# Reading a minibinder's interface with NlpE, swap by swap

The surface in question is a stretch of β-strands and adjoining loops on an NlpE N-terminal domain-containing protein from Acinetobacter. The binder that is to cover it is a 70-residue minibinder. Every structure here is computed, and every verdict on binding is inferred from those structures, with nothing measured.

Target sequence: MNNKICALSIAVISLLSLQPTYSYAMDINHKPILDTNHTAENSLDWFGEYIGTQTCKNCRSIETTLILNENKTYRLKETYIYANNHKKTIVSKGNFKFNTEHTSIITLNIYGKKRLFFIGENTATPLNTKGKNIKGATALKKMS

Starting binder: GITKIEIIKELLEELKDYDDETAYQLLVAFLQLQNNQDPDTTVEFEDDGDGAKEFFEEMLEEELEELKAQ

Folding the sequences together gives this model.
Amino acid sequence: MNNKICALSIAVISLLSLQPTYSYAMDINHKPILDTNHTAENSLDWFGEYIGTQTCKNCRSIETTLILNENKTYRLKETYIYANNHKKTIVSKGNFKFNTEHTSIITLNIYGKKRLFFIGENTATPLNTKGKNIKGATALKKMS
Amino acid sequence: GITKIEIIKELLEELKDYDDETAYQLLVAFLQLQNNQDPDTTVEFEDDGDGAKEFFEEMLEEELEELKAQ
């Protein structure tokens, strides 16, 4: 076992993990959308595989594959590509939910953080934690 | 008490002294602790620990920027 991890680092990590993660809260102090017949879940062919590229500050790009299954599970594969051709691939799996107040938005809980996507016709577009568009973001495209 | 911003800054300072293997072990522990709040969620790296320090530092710097923008 590597003994280079000090007790302070572990204690600090534990304190960060015990702090509540901000839940995405749409800026809404009003009632949810009640039209259950015209939701993205009911009206779009949303399950499938979505592929695209995300931007990053300290890498060249993030190649992204998002799989949404009918049973509301997801698989998110993100490959960080760096200028020196080094790559780092992370796979996340879990459950997702359609947002009750903005029914085209799904929420994934990854590493205790919420990841939001707007589900359109054959697209899944990353949103920021407030449910707003990310400047320069590109939609993931559904592959048949 | 101590703020989340101060905690992240201390962790970033600690990471400067770690190699990739040690940073990878710390990152895995961090992610597992965060996942304990959602037991149906898993996360794993498909690669070895190479580059884990840079990845962890970038993740913490992004969190710090988000907190400062509040």
């Amino acid at each position: 076992m590597n003994n280079k991890i000090c007790a302070l680092s572990i204690a600090v990590i534990s304190l960060l993990s015990l702090q509540p993660t901000y839940s995405y809260a749409m800026d809404i102090n009003h009632k949810p959308i009640l039209d259950t017949n015209h939701t993205a879940e009911n009206s779009l062919d949303w399950f499938g595989e979505y592929i695209g590229t995300q931007t990053c500050k300290n890498c060249r790009s993030i190649e992204t594959t998002l799989i949404l299954n009918e049973n509301k599970t997801y698989r998110l594969k993100e490959t960080y590509i760096y200028a020196n051709n080094h790559k780092k691939t992370i796979v996340s799996k879990g459950n997702f939910k359609f947002n009750t107040e903005h029914t085209s938005i799904i929420t994934l809980n990854i590493y205790g953080k919420k990841r939001l996507f707007f589900i359109g016709e054959n697209t899944a577009t990353p949103l920021n934690t407030k449910g707003k568009n990310i400047k320069g973001a590109t939609a993931l495209k559904k592959m048949s | 008490g101590i703020t989340k911003i101060e905690i992240i800054k201390e962790l970033l300072e600690e990471l400067k002294d770690y190699d990739d293997e040690t940073a990878y072990q710390l990152l895995v522990a961090f992610l597992q602790l965060q996942n304990n709040q959602d037991p149906d969620t898993t996360v794993e790296f498909e690669d070895d620990g190479d580059g884990a320090k840079e990845f962890f530092e970038e993740m913490l710097e992004e969190e710090l920027e988000e907190l400062k923008a509040q």

Each mutant is built on and compared with the template, the best design so far. Residues belong to the binder unless marked as the target's. At the outset, the binder has no reliable placement on the target.

## The binder's strand, middle helix and loops

Q: Take p.Asp19Asn/p.Glu44Met, in a loop and the strand, where neither acid has known contacts. Before we order it, does it hurt predicted binding?

A: Yes, predicted binding suffers. The mutant removes two negative charges and still has no reliable placement, so contacts cannot explain the drop. The template stays.

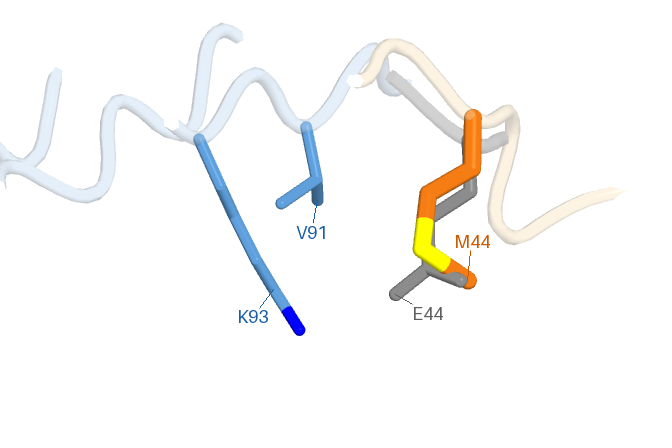
The p.Glu44Met swap near target Val91 and Lys93, with the old side chain gray, the new one orange and target residues blue. Only one of the repeated predictions is pictured each time, with dashes for its possible hydrogen bonds; the description keeps to bonds found in a majority of the models.

Q: Leu27, in the second helix, also has no known partner. Is p.Leu27Met predicted to enhance affinity, reduce it or be neutral?

A: Neutral. One hydrophobic side chain replaces another of similar size, and the binder remains unplaced. We keep leucine.

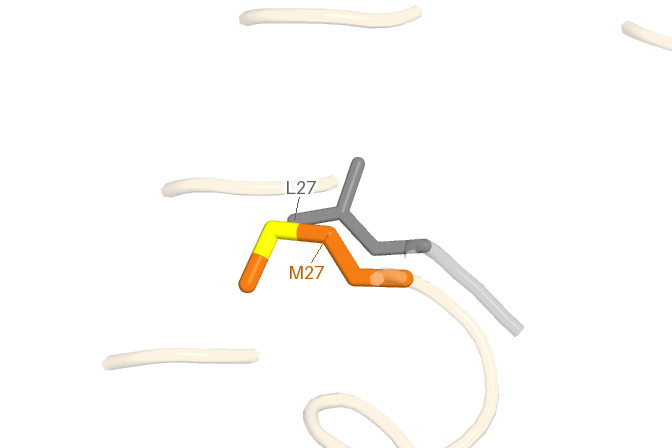
The p.Leu27Met swap, with no target residue close enough to draw.

Q: Asp38 lies in the loop after that helix, likewise without a known contact. Does p.Asp38His leave modelled binding better or worse?

A: Better, and this becomes the template. The binder now has a credible pose, with His38 resting against target Tyr111. An imidazole ring plausibly suits an aromatic neighbour better than a charged carboxylate does.

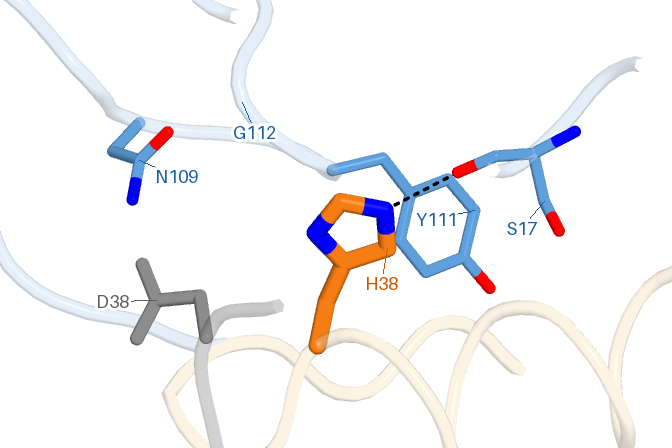
The p.Asp38His swap with target Ser17, Asn109, Tyr111 and Gly112.

## The target's N-terminal stretch and its strands

Q: In the second helix, Leu33 touches target Ile13, while loop residue Asp48 makes a salt bridge and a backbone hydrogen bond with target Lys88. Should we expect p.Leu33Pro/p.Asp48Asn to hurt?

A: No, it is predicted to be essentially neutral, and the template stands. Pro33 still meets target Ile13, but Asn48 only grazes target Lys88. Tyr24 and Asp47 gain contacts with that lysine, and Glu46 pairs with target Lys77, while the first helix loses contacts with target Ser9, Leu16 and Gln19. Gains may offset losses.

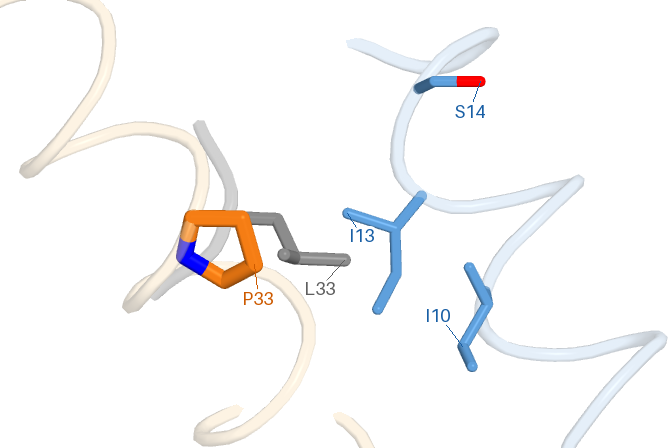
The p.Leu33Pro swap with target Ile10, Ile13 and Ser14.

Q: Phe55, in the third helix, lies against target Tyr80, Lys88 and Ile90. How would you classify the predicted effect of p.Phe55Val?

A: Affinity-reducing, so phenylalanine stays. The binder loses its defined pose. Valine is probably too short to span a patch formed by a ring, a lysine's hydrocarbon stem and an isoleucine.

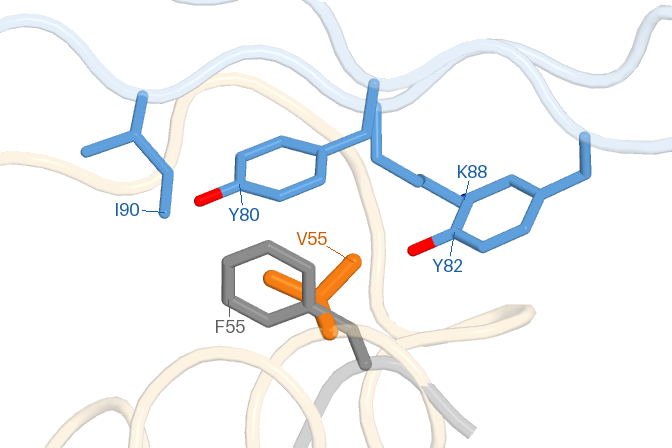
The p.Phe55Val swap with target Tyr80, Tyr82, Lys88 and Ile90.

Q: Ile8, in the first helix, touches target Leu16; loop residue Asp19 has no lasting partner. Is p.Ile8Arg/p.Asp19Thr predicted to bind better or worse?

A: Worse, and it is set aside. No dependable pose remains. Arginine may fit poorly in a hydrophobic contact, but the two swaps cannot be separated.

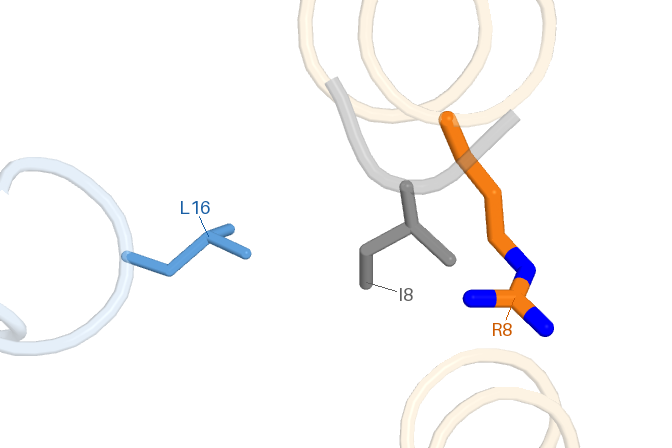
The p.Ile8Arg swap with target Leu16, the mutant laid onto the earlier design's pose.

Q: Gln25, in the second helix, just brushes target Ile5. Would ordering p.Gln25Val cost us predicted affinity?

A: No, the prediction hardly moves. Val25 finds no lasting partner, and Ile7 loses touch with target Leu16, suggesting that these contacts contribute little. The template is unchanged.

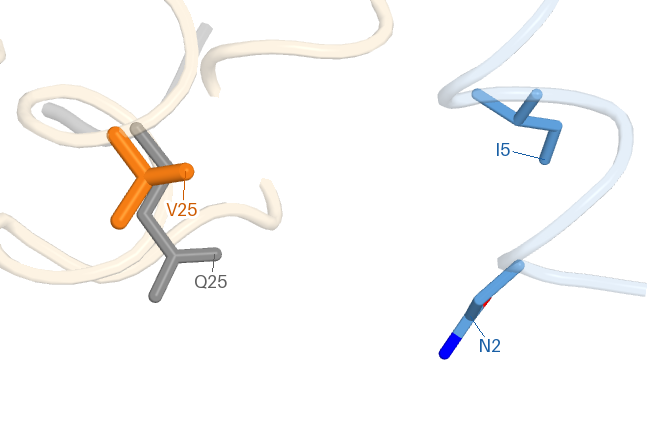
The p.Gln25Val swap with target Asn2 and Ile5.

Q: Loop residue Asp50 hydrogen-bonds to target His86 and makes a backbone hydrogen bond with target Lys88; Asp19 has no regular contact. Where does p.Asp19Tyr/p.Asp50Ser fall: enhancing, reducing or neutral?

A: Reducing, by prediction, and we discard it. The placement becomes uncertain. Serine lacks aspartate's charge and reach, which may matter beside histidine and lysine. Yet every mutant so far that changes Asp19 has also fared worse, so position 50 cannot take sole blame.

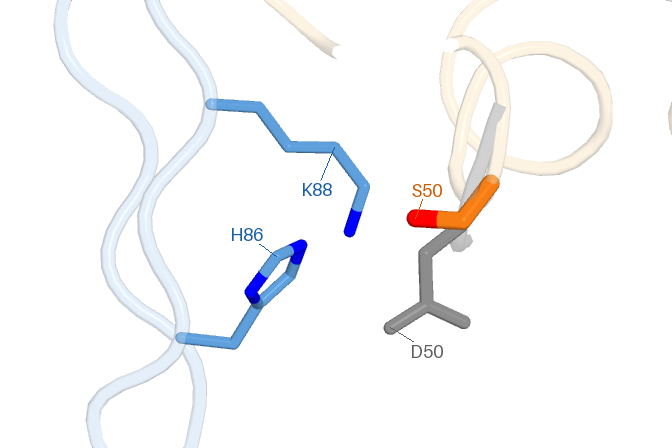
The p.Asp50Ser swap with target His86 and Lys88.

Q: Two loop residues flank the binder's strand. Thr41 hydrogen-bonds to the backbone of target Asn109 and Tyr111 and touches target Ile110 and Tyr111. Glu46 forms a salt bridge with target Arg75, pairs backbones with target Thr89, and touches that residue and target Val91. Does p.Thr41Leu/p.Glu46Lys model better or worse?

A: Worse; the pose is no longer trustworthy, and the template stays. Leucine has no hydroxyl to offer the target backbone, and lysine would put a positive charge near arginine. Either could be responsible.

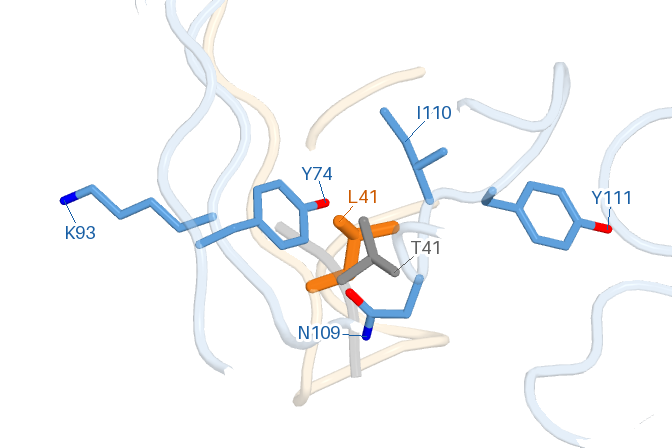
The p.Thr41Leu swap with target Tyr74, Lys93, Asn109, Ile110 and Tyr111.

## Around target Lys88, Tyr80 and Tyr82

Q: Gly49 sits among the loop's aspartates, at the fringe of target Lys88. If p.Gly49Ser goes on the order sheet, does predicted binding suffer?

A: No, it improves greatly, giving us a new template. Ser49 itself has no stable target contact. Leu31 gains one with target Tyr111, while Lys4 loses its hydrogen bond to target Gln19 and Asp47 its packing against target Thr89. These changes do not explain so large a gain; perhaps serine, being less flexible than glycine, steadies the loop.

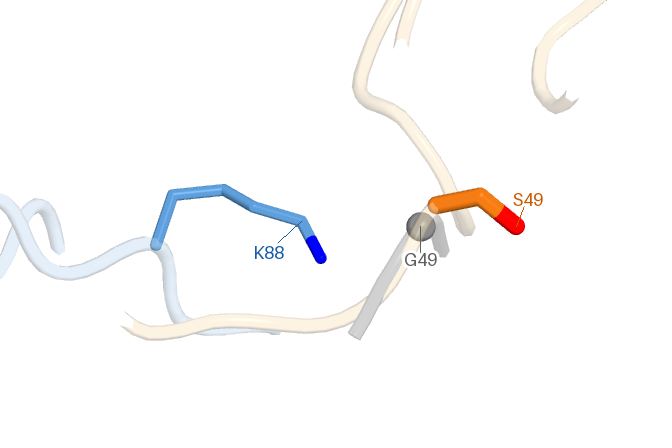
The p.Gly49Ser swap with target Lys88.

Q: Loop residue Tyr18 hydrogen-bonds to target Ser9, and Glu58, in the third helix, touches target Asn58. Which class do you predict for p.Tyr18Lys/p.Glu58Gln?

A: Affinity-enhancing in the model, and both swaps are carried forward. Lys18 has no lasting partner. Gln58 keeps target Asn58, adds target Tyr80 and Tyr82, and hydrogen-bonds to the latter. Glu54 also reaches target Tyr82, though Glu65 loses its salt bridge to target Lys57. A neutral amide may settle among tyrosines more easily than a carboxylate, but neither swap is tested alone.

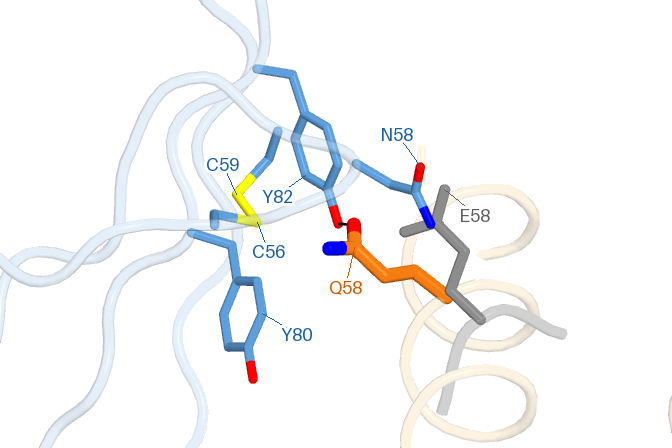
The p.Glu58Gln swap with target Cys56, Asn58, Cys59, Tyr80 and Tyr82.

Q: Back to Phe55, still against target Tyr80, Lys88 and Ile90. Does p.Phe55Leu come out better or worse than the template?

A: Far worse in predicted binding, with no clear pose, so we keep the ring. Leucine is larger than valine, yet neither serves. The patch seems to need a broad, flat side chain as well as a hydrophobic one.

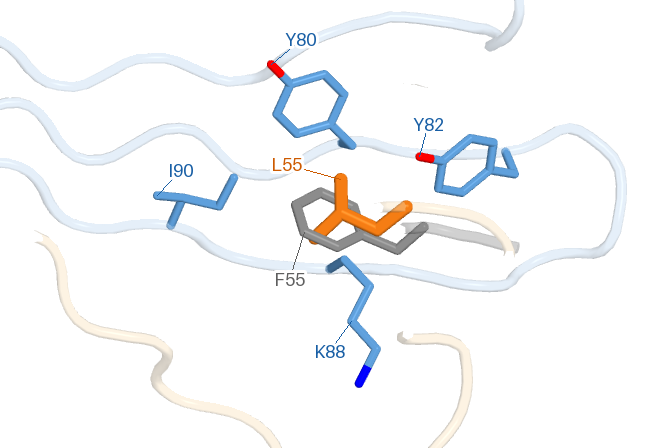
The p.Phe55Leu swap with target Tyr80, Tyr82, Lys88 and Ile90.

Q: His38 leans on target Tyr111, and Phe55 covers the same patch as before. Is p.His38Asp/p.Phe55Val expected to do harm?

A: Yes, predicted binding falls sharply, the placement is lost, and the template stays. This agrees with the earlier single swaps at both positions. The later improvements apparently cannot make up for removing both rings.

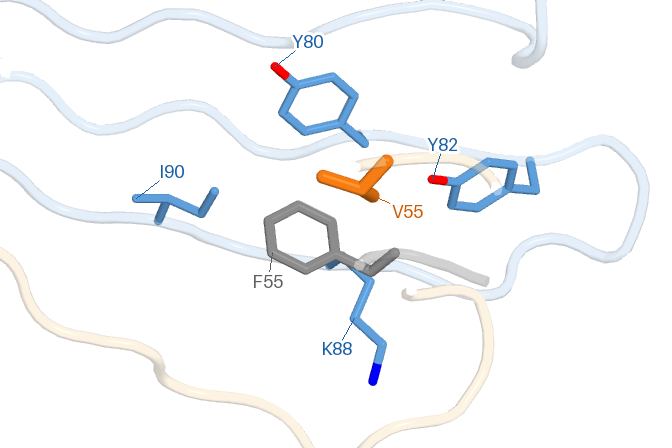
The p.Phe55Val swap of this double mutant, with target Tyr80, Tyr82, Lys88 and Ile90.

## The outer helices and the strand pairing

Q: Lys4, in the first helix, now has no regular contact; Glu63, in the third, lies against target Lys113 and forms a salt bridge with it. Is p.Lys4Glu/p.Glu63Met enhancing, reducing or neutral?

A: Neutral, as predicted, so it is not adopted. The pose shifts: Glu4 skims target Ser14 and Leu15, Met63 has no lasting partner, and Thr41 leaves target Ile110. Glu65 regains its salt bridge with target Lys57, which may compensate for the one lost.

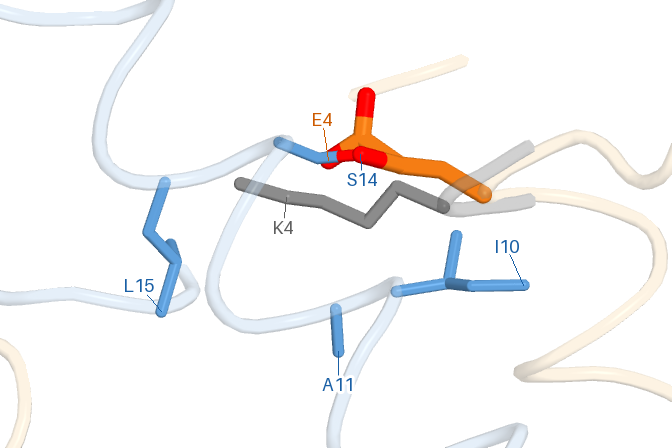
The p.Lys4Glu swap with target Ile10, Ala11, Ser14 and Leu15, the old binder laid onto the new pose.

Q: Thr42, in the strand, pairs backbone to backbone with target Lys93. Better or worse with p.Thr42Ser?

A: Neither; modelled binding looks about equal, and threonine stays. Ser42 keeps the bond, which needs no side-chain atom. Next door, Thr41 trades its hydrogen bond to target Asn109 for simple contact and stops nestling against target Tyr111.

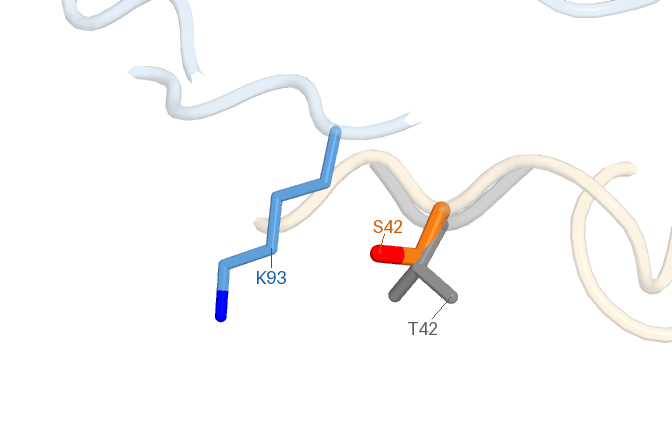
The p.Thr42Ser swap with target Lys93, the old binder laid onto the new pose.

Q: Glu62, in the third helix, hydrogen-bonds to target Tyr80. Before ordering p.Glu62Trp, should we expect weaker binding?

A: No, the prediction is essentially neutral, and the template holds. In a shifted pose, Trp62 lies against target Cys56, Lys57 and Tyr80 and hydrogen-bonds to that lysine's backbone. Asp47, Phe55 and Glu65 gain contacts too. But Leu31 leaves target Tyr111, and Gln58 loses target Tyr80 and its hydrogen bond to target Tyr82. The bulky ring seems to trade one set of contacts for another.

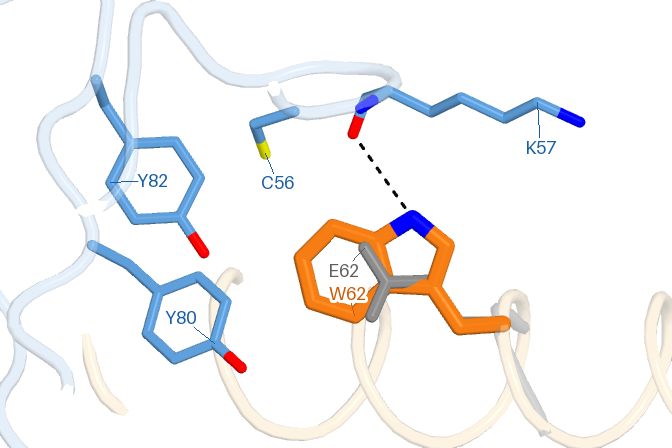
The p.Glu62Trp swap with target Cys56, Lys57, Tyr80 and Tyr82, the old binder laid onto the new pose.

## The whole interface

The best design is p.Tyr18Lys/p.Asp38His/p.Gly49Ser/p.Glu58Gln. It has a confidently modelled interface and is predicted to bind far better than the start.

Final binder: GITKIEIIKELLEELKDKDDETAYQLLVAFLQLQNNQHPDTTVEFEDDSDGAKEFFEQMLEEELEELKAQ

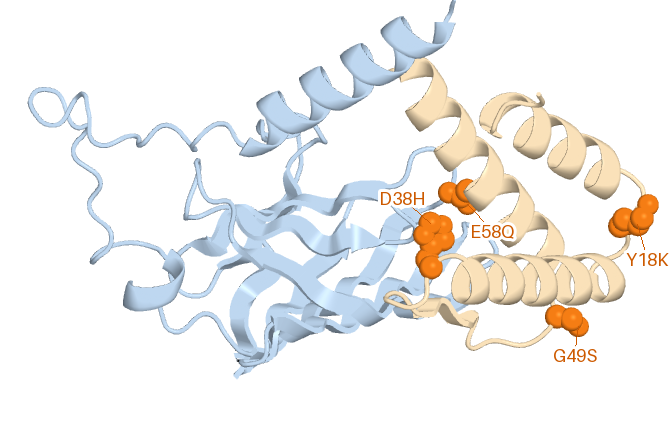
The final complex, target pale blue and binder pale orange, with side chains that differ from the start as orange spheres.

What does this target want? The predictions favor a binder strand that extends its sheet, with Thr42, Glu44 and Glu46 pairing backbones with target Lys93, Val91 and Thr89. Position 42 accepts threonine or serine.

On one side, they favor histidine over aspartate at 38, against target Tyr111, which Leu31, Gln34, Asn35, Thr41 and Val43 also meet. On the other, they favor phenylalanine at 55, over target Tyr80, Lys88 and Ile90. Glutamine at 58 appears to suit the neighbouring tyrosines, though it arrives together with Lys18. Around target Lys88, the favored loop is acidic, with serine rather than glycine at 49.

The predictions argue most clearly against smaller aliphatic residues at 55. Paired swaps also counsel caution about replacing Ile8, Asp19, Thr41, Glu46 or Asp50. Positions 25, 62 and 63 look more forgiving, and added bulk at 62 brings new contacts without a predicted gain.